Let's begin with a tryptophan. It sits right beside another tryptophan in a helical stretch of our target, a DUF1033 family protein from Bacillales, at a site that mixes aromatic rings with acidic side chains.

Here is the target: MYEIIYMRADYEPWWQFEGWEEHIQERKVFDCEKSAEAGLSELISRFRQECEHEAEKDGKFWAFWNVKEVCYCEDCAEDLQLFHGLIVMKDGKPHPFSKK

And here is our starting nanobody: QVQLQESGGGLVQPGGSLRLSCAASGFTSSITKMYWVRQAPGEGREWVSVIRVKTGSTYYADSVKGRFTIARDNVKNTLYLLMDSLKSDDTAVYYCAAFVLARSLGEDGYHWGQGTQVTVSS

Every structure and binding effect here is a model's prediction, so please don't take any as an experimental finding. Numbering runs sequentially along each chain, without an antibody scheme. Our tryptophan is target W15, which meets the binder's Y35, W47 and V50. We build each candidate on the working design, the best so far, and compare the two.

## Candidate 1: R52K

If we introduce R52K in CDR2, what we see is tighter predicted binding. Arginine forms a salt bridge with target D10; lysine keeps it and also reaches target L80. The slimmer side chain may fit better, even though binder K33 loses its salt bridge to target E12. This becomes the working design.

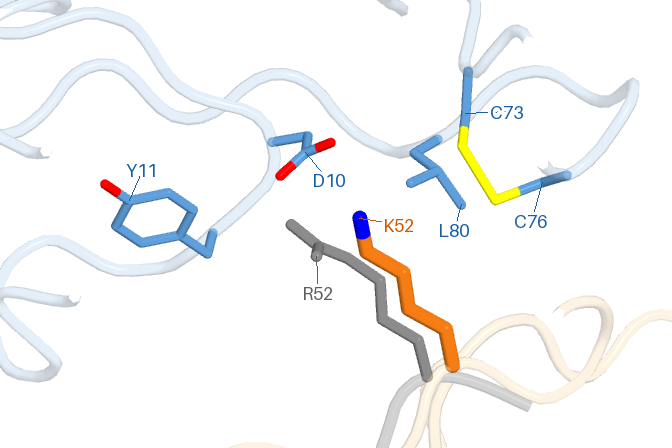
R52K, with the old side chain gray, the new one orange, and target D10, Y11, C73, C76 and L80 blue. Here and below, any dashes link polar atoms that lie close in one sampled model; only those that persist from model to model count as bonds in the text.

## Candidate 2: L101V

If the binder is given L101V in CDR3, it is expected to bind worse. Leucine spans target V70, D79 and L80, while valine reaches only L80, and binder R103 loses its salt bridge to target D79. Valine seems too short, so we keep leucine.

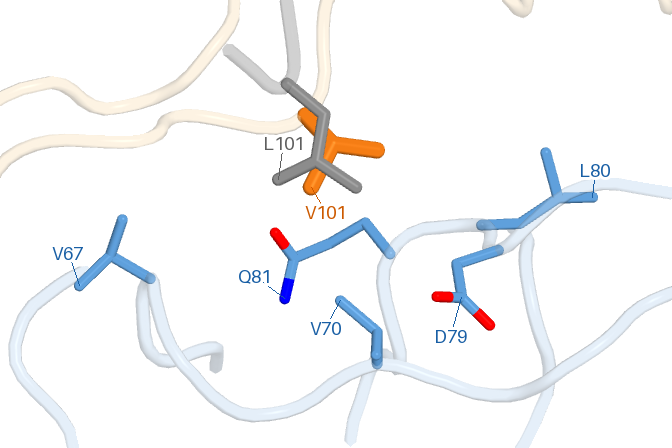
L101V beside target V70, D79 and L80.

## Candidate 3: T55S and D108A

Given T55S in CDR2 and D108A in CDR3, predicted binding rises. Serine still rests against target D75 and C76, alanine still meets target V67, and binder K52 gains contact with target C76. Both side chains shrink and a negative charge disappears, but we can't credit either mutation alone. We carry both forward.

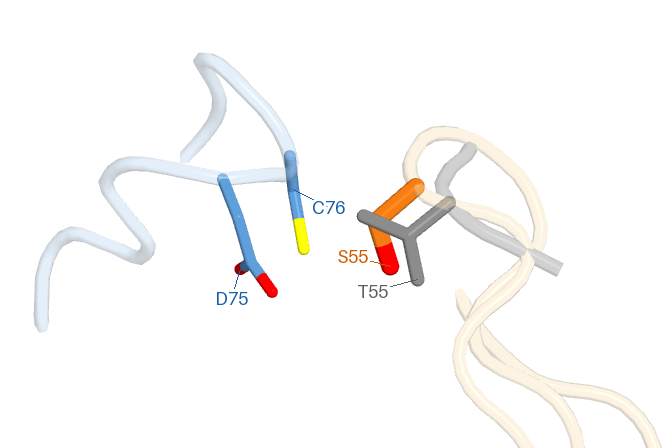
T55S beside target D75 and C76.

## Candidate 4: A108V

Should A108V be adopted, the model has the target held far more weakly. Both residues touch target V67, so the contacts don't explain the drop. Perhaps a branched side chain crowds this part of CDR3. Alanine stays.

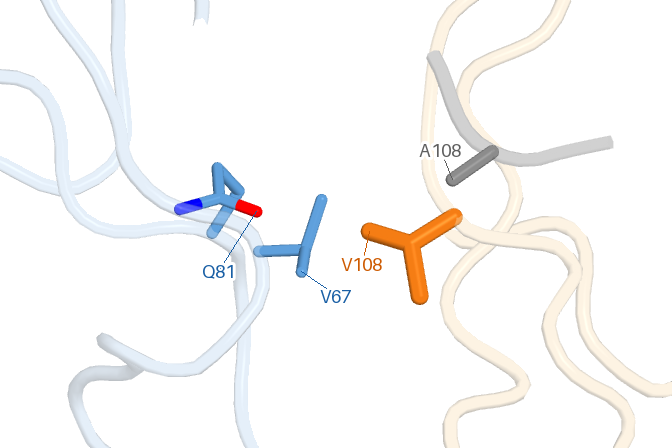
A108V near target V67 and Q81.

## Candidate 5: R103N and Y110R

For predicted binding, the CDR3 pair R103N and Y110R is severely detrimental. Beforehand, binder R103 only grazes target D79, while Y110 hydrogen-bonds to target E12 and leans on target W65. Afterward, the binder can't be placed reliably. Losing tyrosine is a plausible cause, though the mutations aren't separated. We take neither.

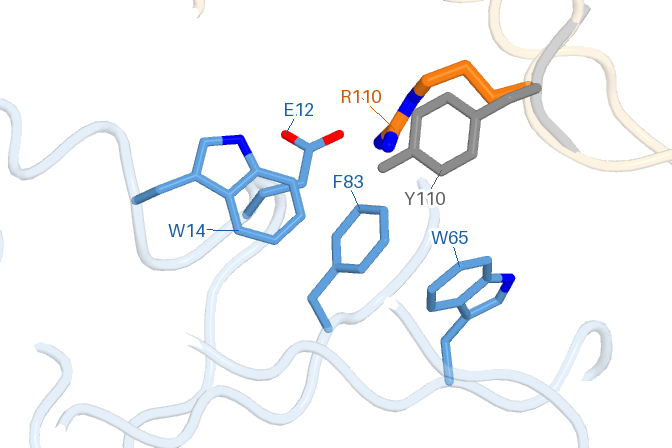
Y110R laid onto the working design's pose, near target E12, W14, W65 and F83.

## Candidate 6: Y35R

What is modeled here is Y35R in CDR1, and it appears to impair binding greatly. Tyrosine gives target E12 a hydrogen bond and lies against target W15. You might expect arginine to suit a glutamate, yet no trustworthy pose emerges. The ring's shape probably matters, and we keep it.

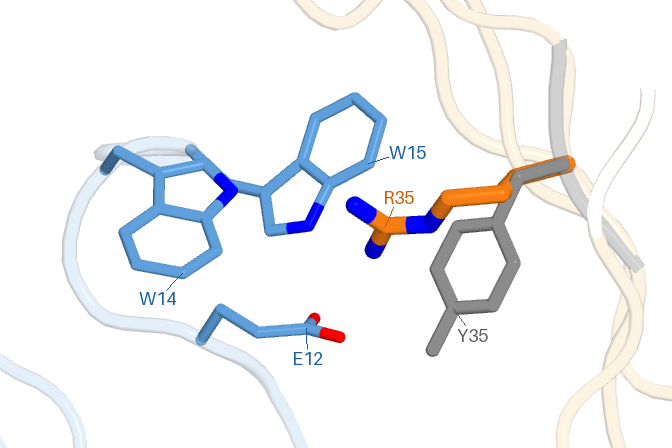
Y35R laid onto the working design's pose, near target E12, W14 and W15.

## Candidate 7: A102N

If we introduce A102N in CDR3, we see tighter computed binding. Alanine has no steady partner, and asparagine only brushes target V67. But look along the loop: binder R103 now meets V67 too, and binder A108 gains a backbone hydrogen bond to target W65, while binder L101 releases target V70 and D79. The benefit may come from the loop resettling. N102 joins the working design.

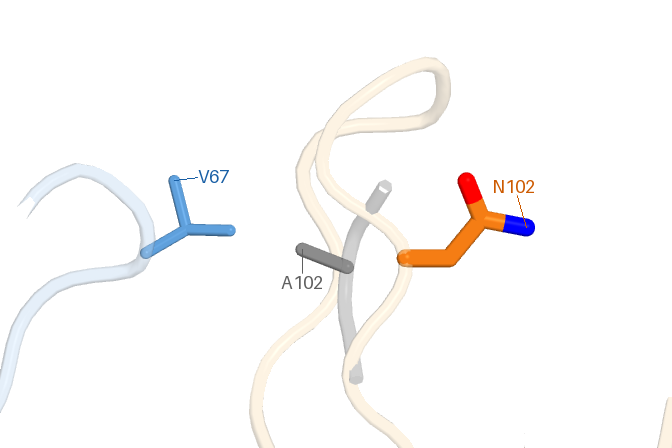
A102N beside target V67.

## Candidate 8: A108E

If the binder is given A108E, it is predicted to bind worse. Contact with target V67 survives, but the backbone hydrogen bond to target W65 goes, as does the salt bridge from binder R103 to target D79. A long, charged side chain may displace the loop. We stay with alanine.

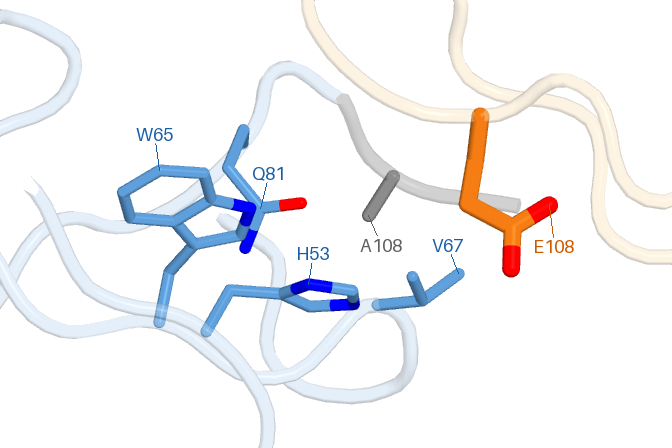
A108E among target H53, W65, V67 and Q81.

## Candidate 9: Y59N and R103K

Given Y59N in CDR2 and R103K in CDR3, predicted binding stays about level. Asparagine touches target F17, as tyrosine does. Arginine lies along target V67 and V70 and pairs with target D79, whereas lysine merely skims them. That salt bridge may be dispensable, unless the mutations offset each other. The working design stands.

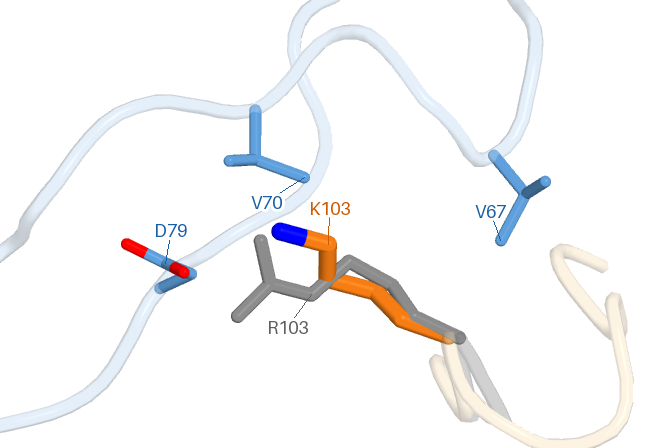
R103K near target V67, V70 and D79.

## Candidate 10: F99P and L101Y

Should F99P and L101Y be adopted in CDR3, the expected hold on the target is far weaker. Phenylalanine nestles against target W65, Q81 and F83, and leucine against target L80 and Q81; the candidate's pose is uncertain. Proline removes an aromatic ring and constrains the backbone, while tyrosine adds bulk. Either could be responsible, and we drop both.

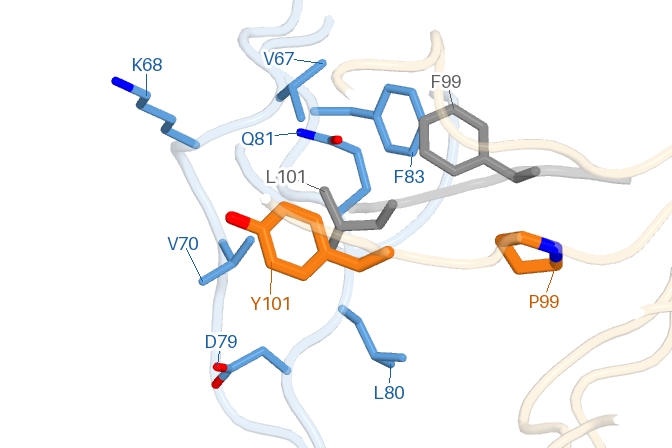
F99P and L101Y with target residues including V70, L80, Q81 and F83.

## Candidate 11: K54D

For modeled binding, K54D in CDR2 is strongly detrimental. Lysine touches target C76 and forms a salt bridge with target E78. Aspartate gives up both and puts a negative charge next to that glutamate, so repulsion is the natural reading. We keep lysine.

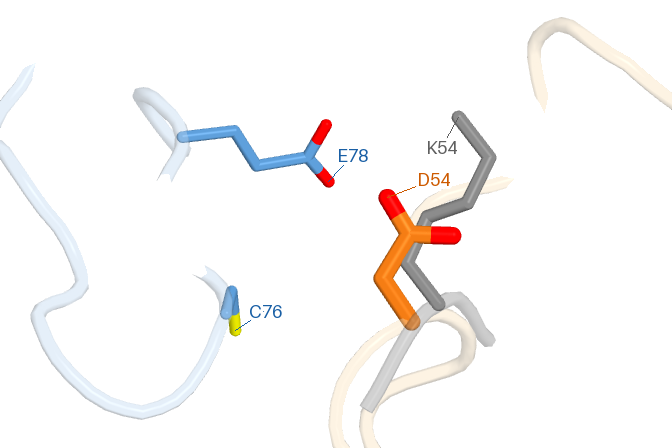
K54D beside target C76 and E78.

## Candidate 12: F99H

What is modeled now is F99H, and it appears to weaken binding sharply. Histidine retains target Q81 and F83 but loses W65. Elsewhere, binder Y35 loses its hydrogen bond to target E12, and binder W47 trades target W14 for F17. A smaller, more polar ring seems to shift the wider interface. Phenylalanine stays.

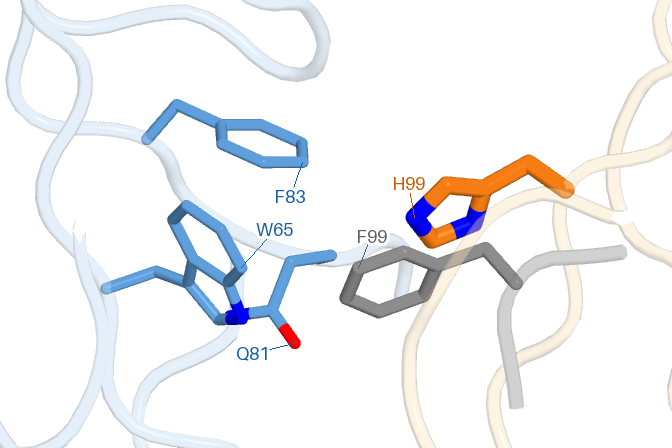
F99H against target W65, Q81 and F83.

## Candidate 13: F99Y and Y110M

If we introduce F99Y and Y110M, we see much looser predicted binding. Both original rings touch target W65. One mutation adds a hydroxyl, while the other removes a ring and the hydroxyl that bonds to target E12. With no dependable pose, we can't describe new contacts or divide the blame. Neither is kept.

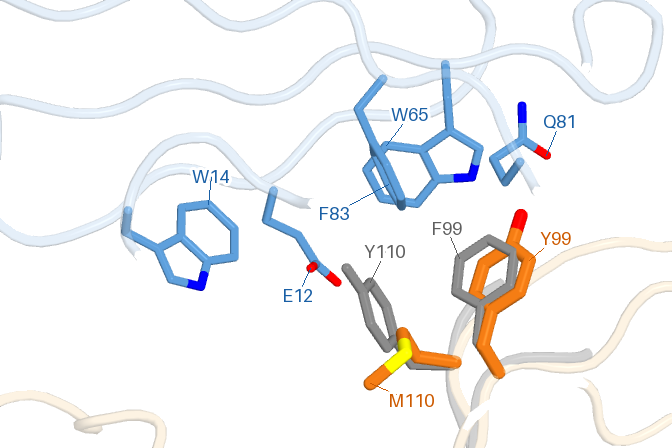
F99Y and Y110M laid onto the working design's pose, near target E12, W65, Q81 and F83.

## Candidate 14: A108S

If the binder is given A108S, it is expected to bind much the same. Serine preserves the contact with target V67 and the backbone hydrogen bond to target W65, and adds another bond to W65. That gain may only repay the cost of taking a hydroxyl out of water. We retain alanine.

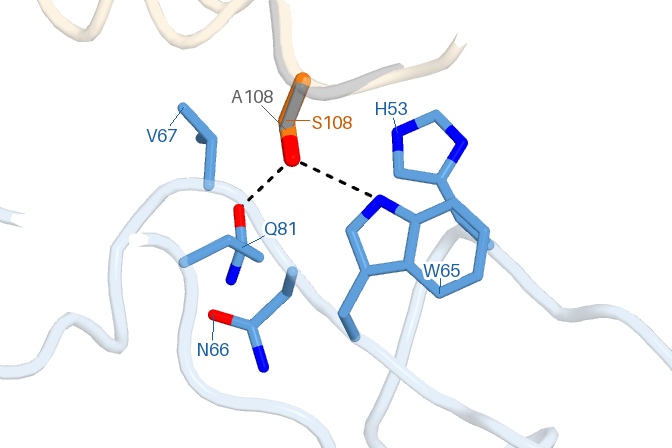
A108S among target H53, W65, N66, V67 and Q81.

## Candidate 15: S55N and F99T

Given S55N and F99T, computed binding drops steeply. Asparagine keeps serine's partners, target D75 and C76, but threonine holds none of phenylalanine's, and binder Y35 again lets go of target E12. Suspicion falls on F99T, although it isn't tested alone. We leave both behind.

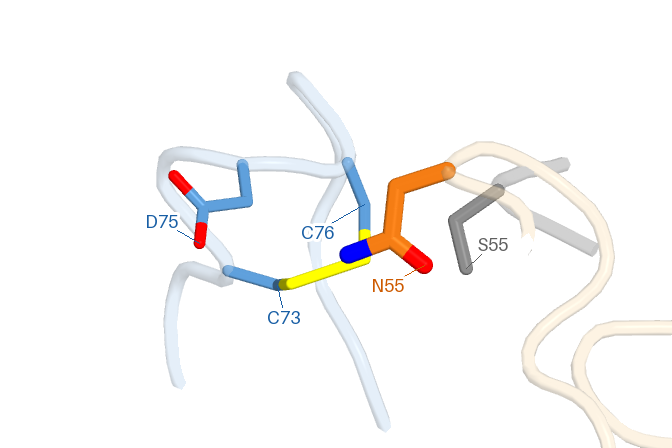
S55N near target C73, D75 and C76.

## Candidate 16: G106L

Should G106L be adopted in CDR3, the target is predicted to be held about equally tightly. Glycine and leucine both make only glancing contact with target V67, so the added hydrophobic surface probably goes unused. Glycine stays.

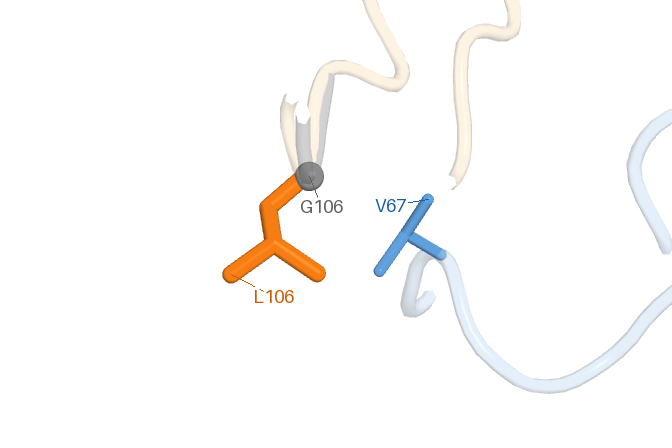
G106L near target V67.

## Candidate 17: F99I

For predicted binding, F99I is highly detrimental. We remove the ring that meets target W65, Q81 and F83, and the model no longer settles on a convincing complex. Isoleucine is hydrophobic too, which suggests that size and flatness also matter here. We keep phenylalanine.

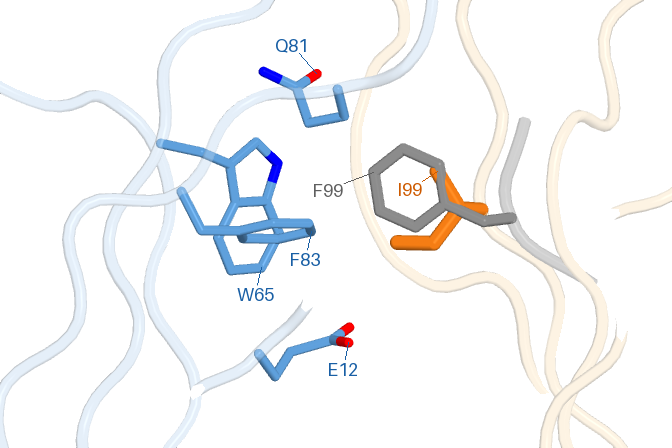
F99I with target E12, W65, Q81 and F83.

## Candidate 18: V50L

What is modeled in this case is V50L in CDR2, and it appears to leave binding essentially unaffected. Valine touches target W15, and leucine extends to target F17 as well. There seems to be room for it but little reward, so valine stays.

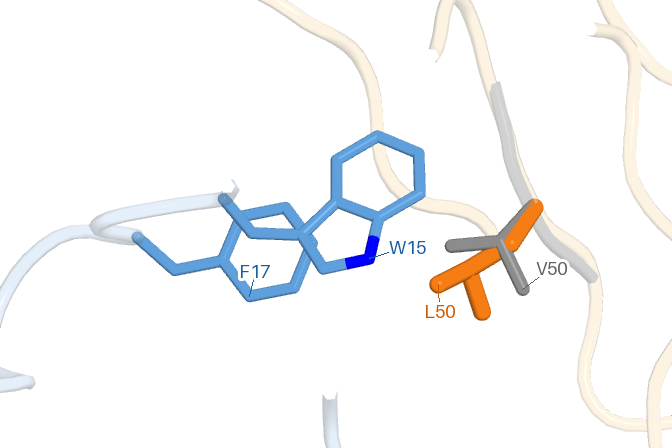
V50L beside target W15 and F17.

## What the target wants

Our best design carries R52K, T55S, A102N and D108A. It is predicted to bind far better than the start, with a confidently modeled interface.

Here is its sequence: QVQLQESGGGLVQPGGSLRLSCAASGFTSSITKMYWVRQAPGEGREWVSVIKVKSGSTYYADSVKGRFTIARDNVKNTLYLLMDSLKSDDTAVYYCAAFVLNRSLGEAGYHWGQGTQVTVSS

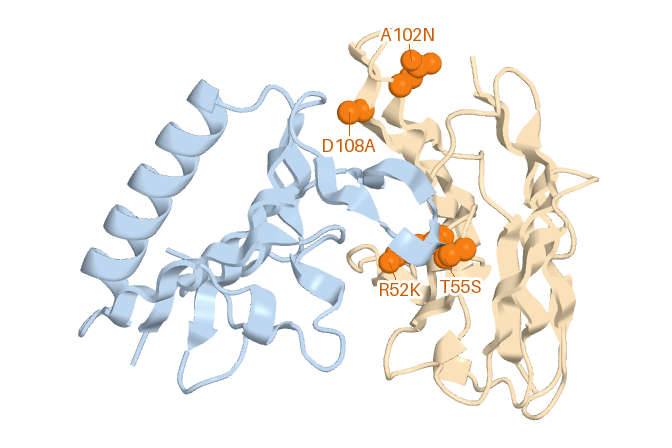
The whole final complex, with the target pale blue, the binder pale orange, and side chains that differ from the start as orange spheres.

So what do the predictions favor? First, aromatic side chains on the binder: F99 against target W65, Q81 and F83, Y35 and Y110 hydrogen-bonding to target E12, and framework W47, which we never varied, against target W14 and W15. Every candidate replacing F99, Y35 or Y110 fares far worse, though Y110 only changes in company.

Second, they favor positive charge in CDR2, with K52 facing target D10 and K54 facing target E78, alongside a small serine at binder position 55. Third, in CDR3, they favor leucine's reach at 101, asparagine at 102, and a small alanine or serine at 108. Binder positions 50 and 106 tolerate leucine without gain.

On these predictions, then, avoid acid at binder position 54, shortening at 101, and branching or a long acidic side chain at 108, and leave those aromatic rings in place.